The target is a putative dimethyl sulfoxide reductase chaperone from bacteria.

Target sequence: MTDIESLTTFREDAYRLLAACYYPPTKELLEENCCALLAVLLDQAIPDAAQCAREAEQTMGADLEPLMVEHARLFIGPFHLVAPPYGSLYLDDARTVMGESTARVAAFYQSCGLRLADDFHELPDHIAVELEFLSYLAHEEREAVVMDNRDEVDRLAGLQREFLATYLLPWLEPFTRAIIDDGESPFYQAVARCTAAFVNADNEALTAKEHA

Starting nanobody binder, numbered sequentially along the chain: QVQLVESGGGLVQAGGSLRLSCAASGRTFSPRATGWFRQAPGKEREIVGAIRIFLGTQYYADSVRGRVTISRDYAQNTVYLQMNSLKPEDTAVYYCAATYNSLFPNIDNIDDYDYWGQGTQVTVSS

Computed backbone of the complex, before any changes:
């Protein structure tokens, strides 16, 4: 009871805060203390991830421009990307953006009643978008728990397990590895370690709940 | 539960300035978008301006473009609407709104906002 409710309570916010770290940096990222809040949220449940969030806070710096430069080098270009932030570049045989898995991710969102806004310029399988989607599902699961709707809780947990197993976990490790090994950015290296630690722990908890 | 409470409305002369505040309560760190809407007597509620959090996208209605700015104070969990060069046609009830549940909302679309304040009256005299 307490473990399941505790996981549901902090998971929504942890996914959203991690997603914020992968969008192009804005002053809101600096001003909202996202990494400090993330460390507080994770501290009791996933101490290793919380430590990584504290390292991200400590290495973020006070200035936006260095973060923007590092973000662009890692995730945007204009040259060879260190860690392409799209699932299709890791999952599809062609290894290009807008691959078959991109369309499947979009279809998955649509089966949940969601679509990206017409003026939104990221692809459905961007790391930040996939993390935000998991935040959405965690929110919906928490609402179902509050309403004591056990069938809906089970359905939403199943959706989370399927999305993680099919569309995030298969590329999360090579994505985060590239940042950690080749990123040359202490901030993004800490963010990547936090992402890997949190998402893997969340998947283990969701899988344990299924068998219990 | 998120609650939004507007303040700062009142009577102001044309050409004046006014800053509206929207205090949010609840544990949610940031909405996906926040915005300001207004409703004049006998008219439909319309967008004034909105922002996407973390993505930086801003929208301002043509009728107020250049005269208003949305900003946030994260320490106080408060959203502001700074209005300058006010005109009598700006007279309306102003509402703060936020969305947490839409994955990537159309920030100019009233139907994408989950939470609403009760409104604050702004009256601009000639």
């Amino acid at each position: 009871m307490t473990d399941i409710e505790s996981l549901t309570t902090f998971r929504e916010d942890a996914y959203r805060l991690l997603a914020a770290c992968y969008y192009p940096p804005t002053k809101e990222l600096l001003e909202e203390n996202c990494c400090a809040l993330l460390a507080v949220l994770l501290d009791q449940a996933i101490p290793d991830a919380a430590q990584c969030a504290r390292e991200a806070e400590q290495t973020m710096g006070a200035d936006l421009e260095p973060l923007m430069v590092e973000h662009a080098r890692l995730f945007i270009g204009p040259f060879h990307l260190v860690a392409p932030p799209y699932g299709s570049l890791y999952l599809d045989d062609a290894r290009t953006v807008m691959g078959e898995s991109t369309a499947r991710v979009a279809a998955f969102y649509q089966s949940c009643g969601l679509r990206l806004a017409d003026d939104f310029h990221e692809l459905p399988d961007h790391i930040a978008v996939e993390l935000e989607f998991l935040s959405y599902l965690a929110h919906e699961e928490r609402e179902a728990v509050v309403m004591d709707n056990r069938d809906e809780v089970d359905r939403l947990a199943g959706l989370q397990r399927e999305f993680l197993a099919t569309y995030l976990l298969p590329w999360l490790e090579p994505f985060t590895r590239a940042i950690i090994d080749d990123g040359e950015s202490p901030f993004y290296q800490a963010v990547a370690r936090c992402t890997a630690a949190f998402v893997n722990a969340d998947n283990e908890a969701l899988t344990a709940k299924e068998h219990a | 539960q998120v609650q939004l409470v507007e303040s700062g409305g009142g009577l102001v002369q044309a050409g004046g300035s006014l800053r509206l505040s929207c205090a949010a309560s609840g544990r949610t760190f940031s909405p996906r978008a926040t915005g300001w809407f207004r409703q004049a007597p006998g008219k439909e509620r319309e967008i004034v301006g909105a922002i996407r959090i973390f993505l930086g996208t801003q929208y301002y209605a043509d009728s107020v473009r250049g005269r208003v700015t949305i900003s946030r104070d994260y320490a106080q969990n408060t959203v502001y609407l700074q209005m300058n060069s006010l005109k009598p046609e700006d007279t309306a009830v102003y509402y703060c709104a936020a969305t947490y549940n839409s994955l990537f909302p159309n920030i100019d679309n009233i139907d994408d906002y989950d939470y609403w304040g009760q409104g604050t009256q702004v009256t601009v005299s000639s």

All structures and binding effects are computed predictions, untested by experiment.

## Variant 1: F104->L

In the binder's CDR3, F104 rests against target Y23, L116, F120, V129 and E132 and shares a backbone hydrogen bond with A117. F104->L probably impairs binding. No reliable pose emerges, perhaps because leucine underfills this largely hydrophobic site, and F104 stays.

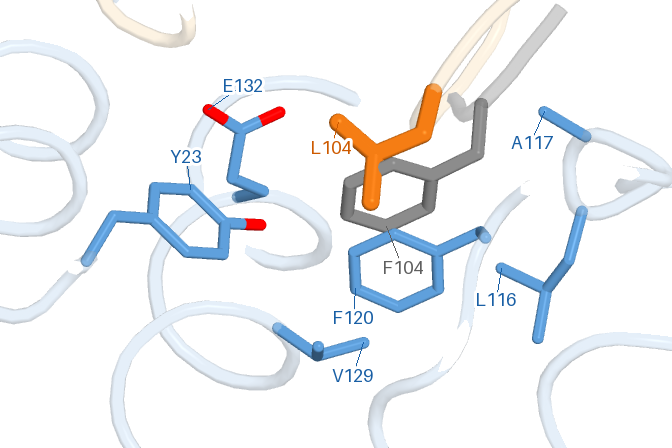
F104->L, with the old side chain gray, the new one orange, and target Y23, L116, F120 and V129 blue. Each close-up shows one of several predicted models, with close polar atoms joined by dashes; the text goes by what most predictions agree on, which may be fewer bonds.

## Variant 2: R32->I + Y100->W

Binder R32, in CDR1, lies against target R16 and forms a salt bridge with E132, while Y100, in CDR3, grazes R16. In predicted binding, this variant is severely impaired. It cannot be placed with confidence and is discarded. Losing the salt bridge may contribute, but the mutations' effects cannot be separated.

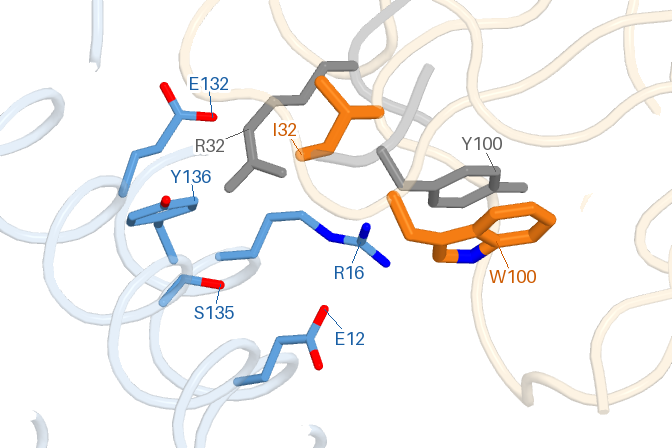
R32->I + Y100->W with target R16, E132 and Y136.

## Variant 3: P31->I

The backbone of CDR1 residue P31 hydrogen-bonds to target R16. The prediction for P31->I is that binding deteriorates. The resulting pose is uncertain; proline's rigidity may help shape the loop, and it is retained.

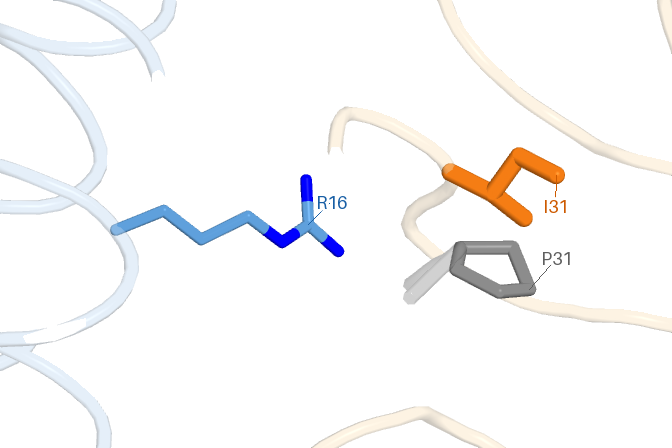
P31->I with target R16.

## Variant 4: P105->L

P105, in CDR3, only brushes target A117. After P105->L, the predicted affinity is higher, and this variant becomes the parent sequence.

Leucine makes equally little contact, but its neighbors shift. Binder L103 takes over the contacts with target Y23, F120 and A117, while F104 now meets target Y109, L114, L116, V129, E132 and F133. In CDR2, I53 gains contact with target E28, although hydrogen bonds to target R16 and H139 are lost elsewhere. Removing proline plausibly lets CDR3 settle more favorably.

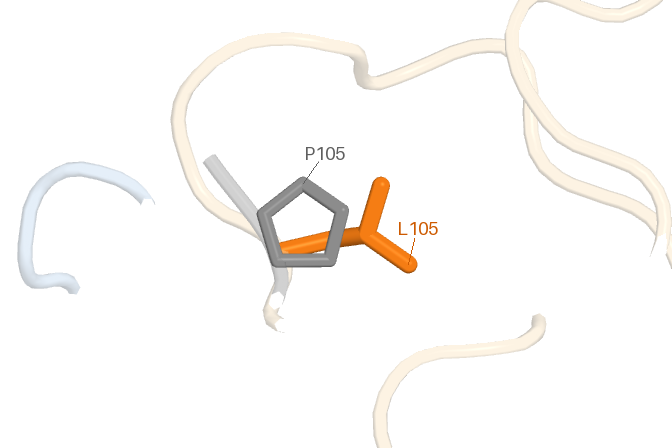
P105->L, with no target residue near enough to draw.

## Variant 5: S30->K

S30, in CDR1, hydrogen-bonds to target E32 through both backbone and side chain. S30->K on the binder lowers modeled binding relative to the parent sequence. Despite its complementary charge, lysine scarcely reaches E32, suggesting that serine's short-range bonds matter more. S30 remains.

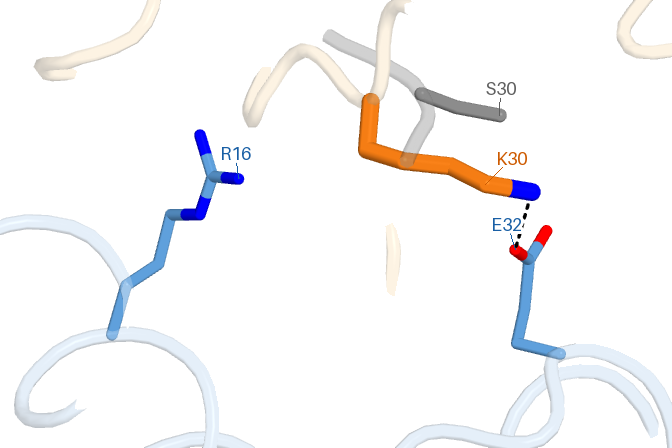
S30->K with target R16 and E32.

## Variant 6: F104->Y

Binder F104 occupies the site lined by target Y109, L114, L116 and F133. Against this target, F104->Y is a probable large impairment. Tyrosine contacts only target L114 and R115, as though the site cannot accommodate its hydroxyl, and it is rejected.

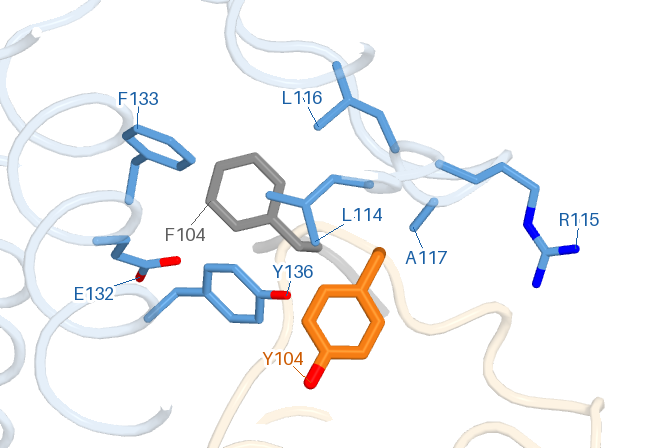
F104->Y with target L114, R115, L116 and F133.

## Variant 7: N101->A

N101, in CDR3, has marginal contact with target Y136. N101->A probably weakens binding and is not kept. Alanine sits more snugly against Y136, but binder S30 loses both hydrogen bonds to target E32, which may outweigh the new contacts.

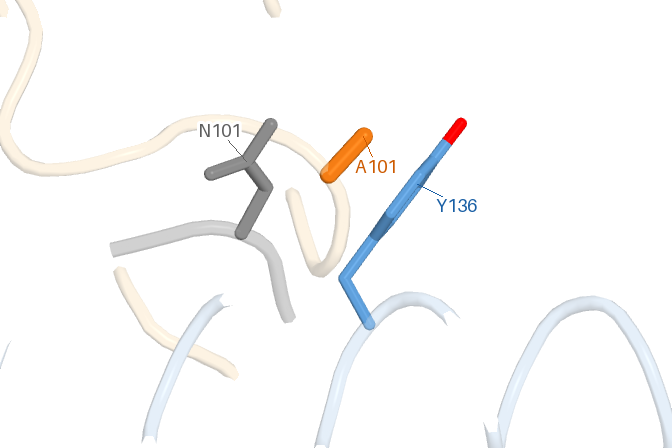
N101->A beside target Y136, with the old binder overlaid on the new pose.

## Variant 8: F104->E

The ring of binder F104 touches target E132 as well as its hydrophobic neighbors. In modeled binding, the F104->E variant is greatly impaired. No dependable pose results, and the mutation is dropped. Burying a negative charge beside E132 is likely costly.

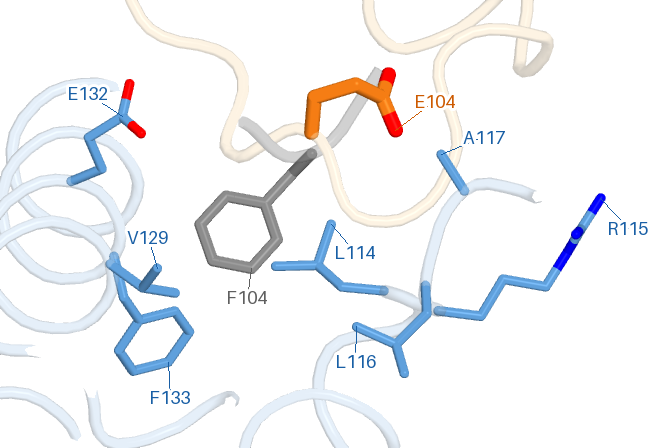
F104->E with target L114, L116, E132 and F133.

## Variant 9: L103->A

Binder L103 contacts target Y23, F120, V129 and E132, and its backbone pairs with that of A117. For L103->A, the expectation is that binding holds roughly steady. Alanine keeps the A117 bond and F120 contact and adds a backbone hydrogen bond to E132, so backbone placement may matter more than bulk here. The parent sequence is unchanged.

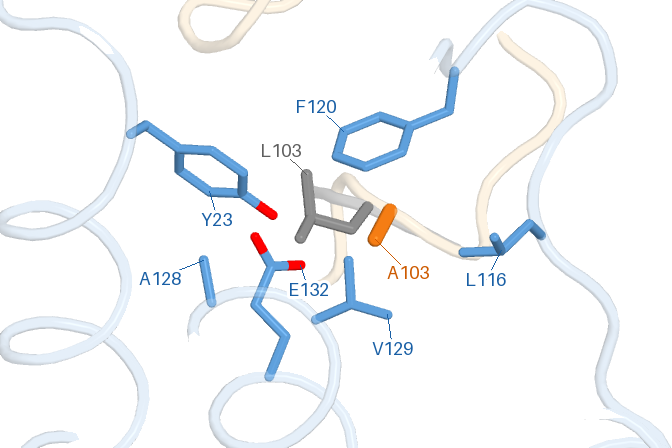
L103->A with target Y23, F120, V129 and E132.

## Variant 10: F104->N

Binder F104 presents a broad nonpolar face to target L114, L116, V129 and F133. After F104->N, the computed affinity is much lower. The model finds no convincing pose, consistent with a small polar amide being a poor substitute for the ring, which is retained.

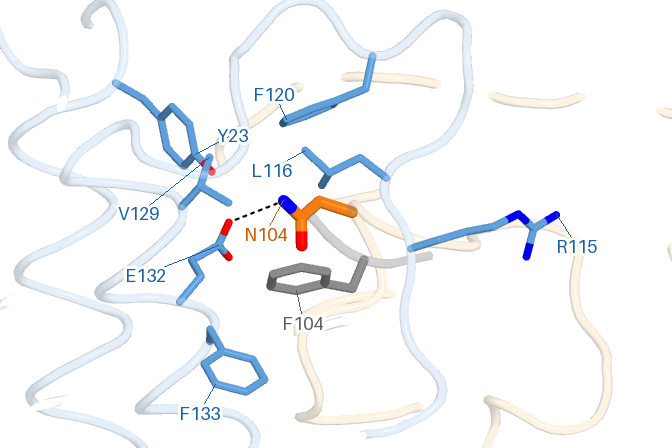
F104->N with target L116, V129, E132 and F133.

## Variant 11: L103->V

Binder L103 still lies among target Y23, F120, V129 and E132. L103->V on the binder raises predicted binding above that of the parent sequence, and it is carried forward. Valine exchanges V129 for target L116 while preserving the other contacts and the A117 backbone bond. Its compact branch may fit better than leucine while filling space that alanine leaves empty.

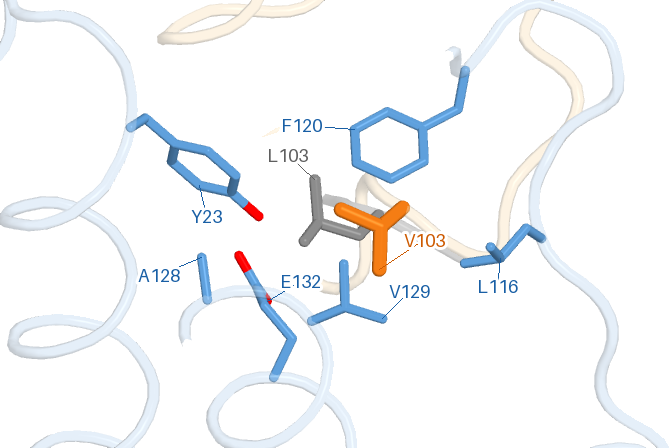
L103->V with target Y23, L116, F120 and E132.

## Variant 12: F29->L + L55->I

F29, in CDR1, touches target D13, R16 and L37; L55, in CDR2, touches target Y23 and F120. Against this target, F29->L + L55->I is a probable improvement, and both mutations enter the parent sequence.

Binder L29 meets target D13 and L17, binder T28 picks up L37, and I55 keeps its predecessor's partners. CDR1 may fit better with the smaller residue, but neither mutation can be credited alone.

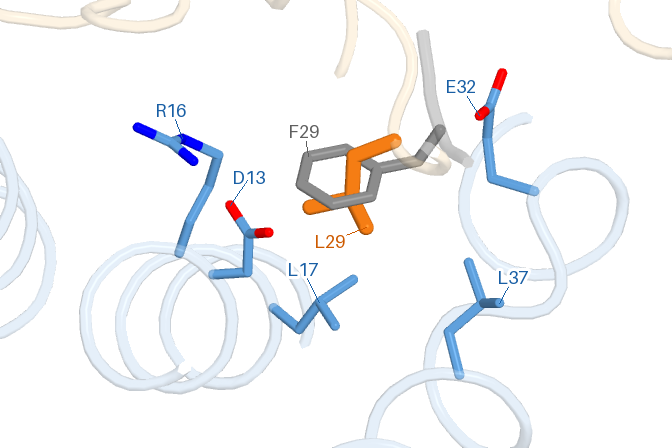
F29->L with target D13, R16, L17 and L37.

## Variant 13: R32->K + I107->L

Binder R32 now rests against target R16, despite their like charges, without bridging to E132. I107, in CDR3, skims target D119. R32->K + I107->L probably impairs binding, and neither is adopted. L107 remains peripheral, while K32 forms a salt bridge with E132. Binder Y100, however, loses its packing and backbone hydrogen bond with R16, a possible cause of the decline.

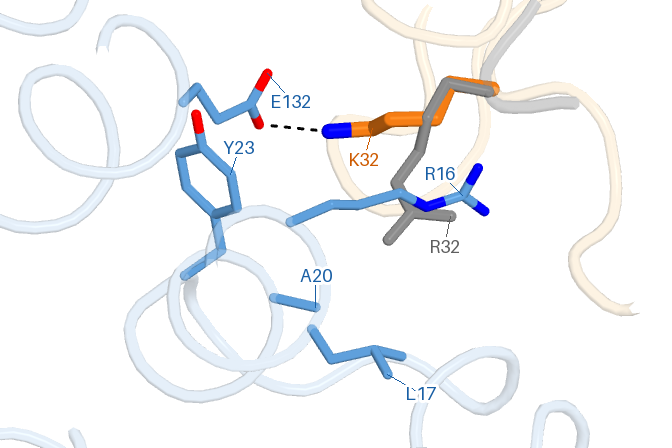
R32->K with target R16, Y23 and E132.

## Variant 14: R32->K

Here binder R32, lying against target R16, is mutated alone. The prediction for R32->K is that binding deteriorates, so arginine stays. Again the E132 salt bridge appears and binder Y100 loses its hold on R16. Lysine thus suffices for the loss, and arginine may support a local arrangement worth more than the added charge pair.

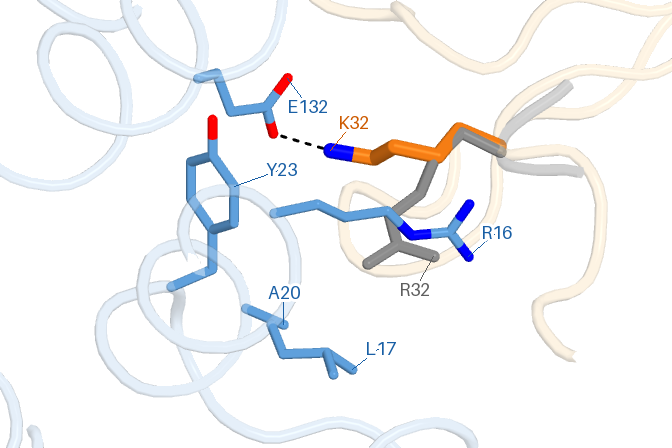
R32->K with target R16, A20 and E132.

## Variant 15: I53->H + N101->L

Binder I53 leans on target E28, while N101 lightly contacts target Y136. In computed binding, this variant is impaired, and it is set aside. L101 gains packing against Y136, but H53 hardly reaches E28. The weakened CDR2 contact may be responsible, although this pair alone cannot establish that.

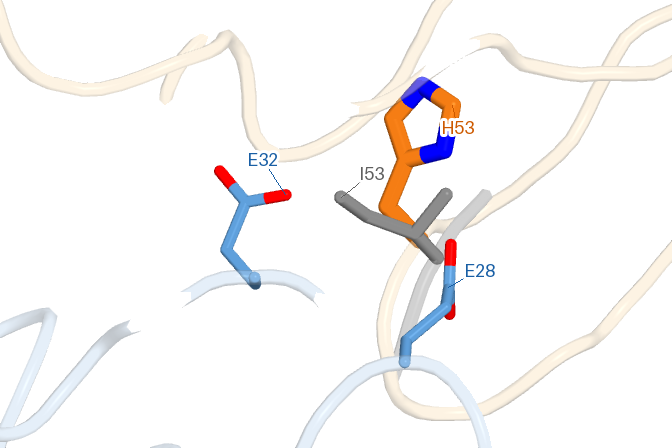
I53->H with target E28 and E32.

## Variant 16: I53->H

Binder I53, against target E28, is now the only residue replaced. After I53->H, the expected affinity is far lower, and isoleucine is kept. Contact with E28 fades, binder T28 leaves target L37, and binder Y100 leaves target R16, suggesting that histidine unsettles several loops. The milder loss in variant 15 implies that N101->L partly compensates in that background.

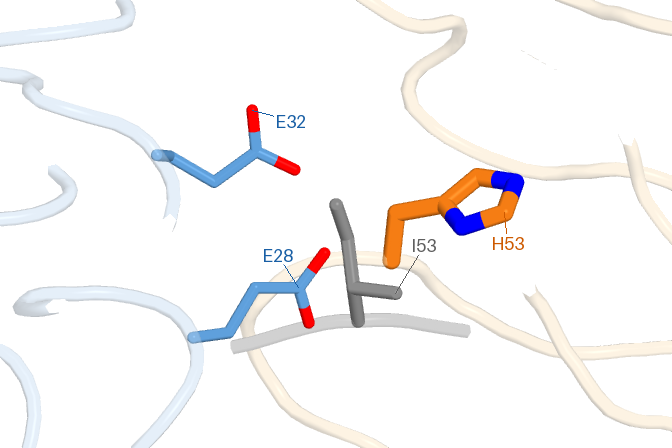
I53->H beside target E28 and E32.

## The final design and what the predictions favor

The best design is variant 12, which carries F29->L + L55->I + L103->V + P105->L. It has a confidently modeled interface and is predicted to bind far better than the starting nanobody.

Final sequence: QVQLVESGGGLVQAGGSLRLSCAASGRTLSPRATGWFRQAPGKEREIVGAIRIFIGTQYYADSVRGRVTISRDYAQNTVYLQMNSLKPEDTAVYYCAATYNSVFLNIDNIDDYDYWGQGTQVTVSS

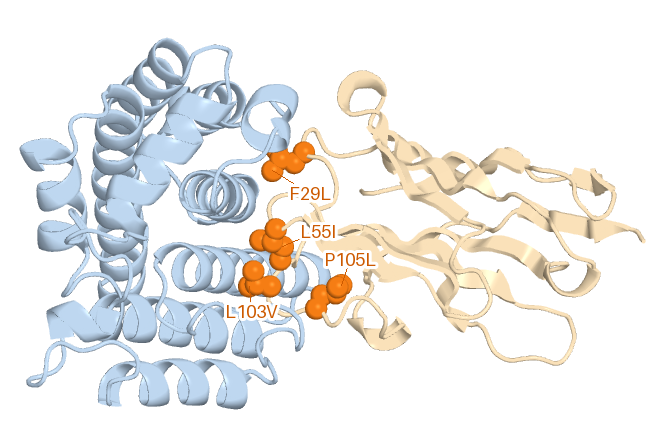
The final complex, with the target pale blue, the binder pale orange and the mutated side chains as orange spheres.

The predictions favor a CDR3 anchored by phenylalanine at 104, against target Y109, L114, L116 and F133. Beside it, they prefer a compact valine at 103, its backbone bonded to target A117, and leucine over proline at 105. In CDR2, hydrophobic I53 and F54 cover the region around target E28, and I55 meets target Y23 and F120. Binder I55 and L29 are supported only as a pair.

Around this core, the models favor a small hydrogen-bonding serine at binder position 30, proline at 31, and arginine at 32, which joins Y100 against target R16. Salt bridges link binder R27 to target E12 and D13, R52 to D119, and R72 to E32, although no variant tests them. The predictions argue most strongly against polar or charged groups at 104 and histidine at 53, and they also disfavor lysine at 30 or 32, even with an acidic partner nearby.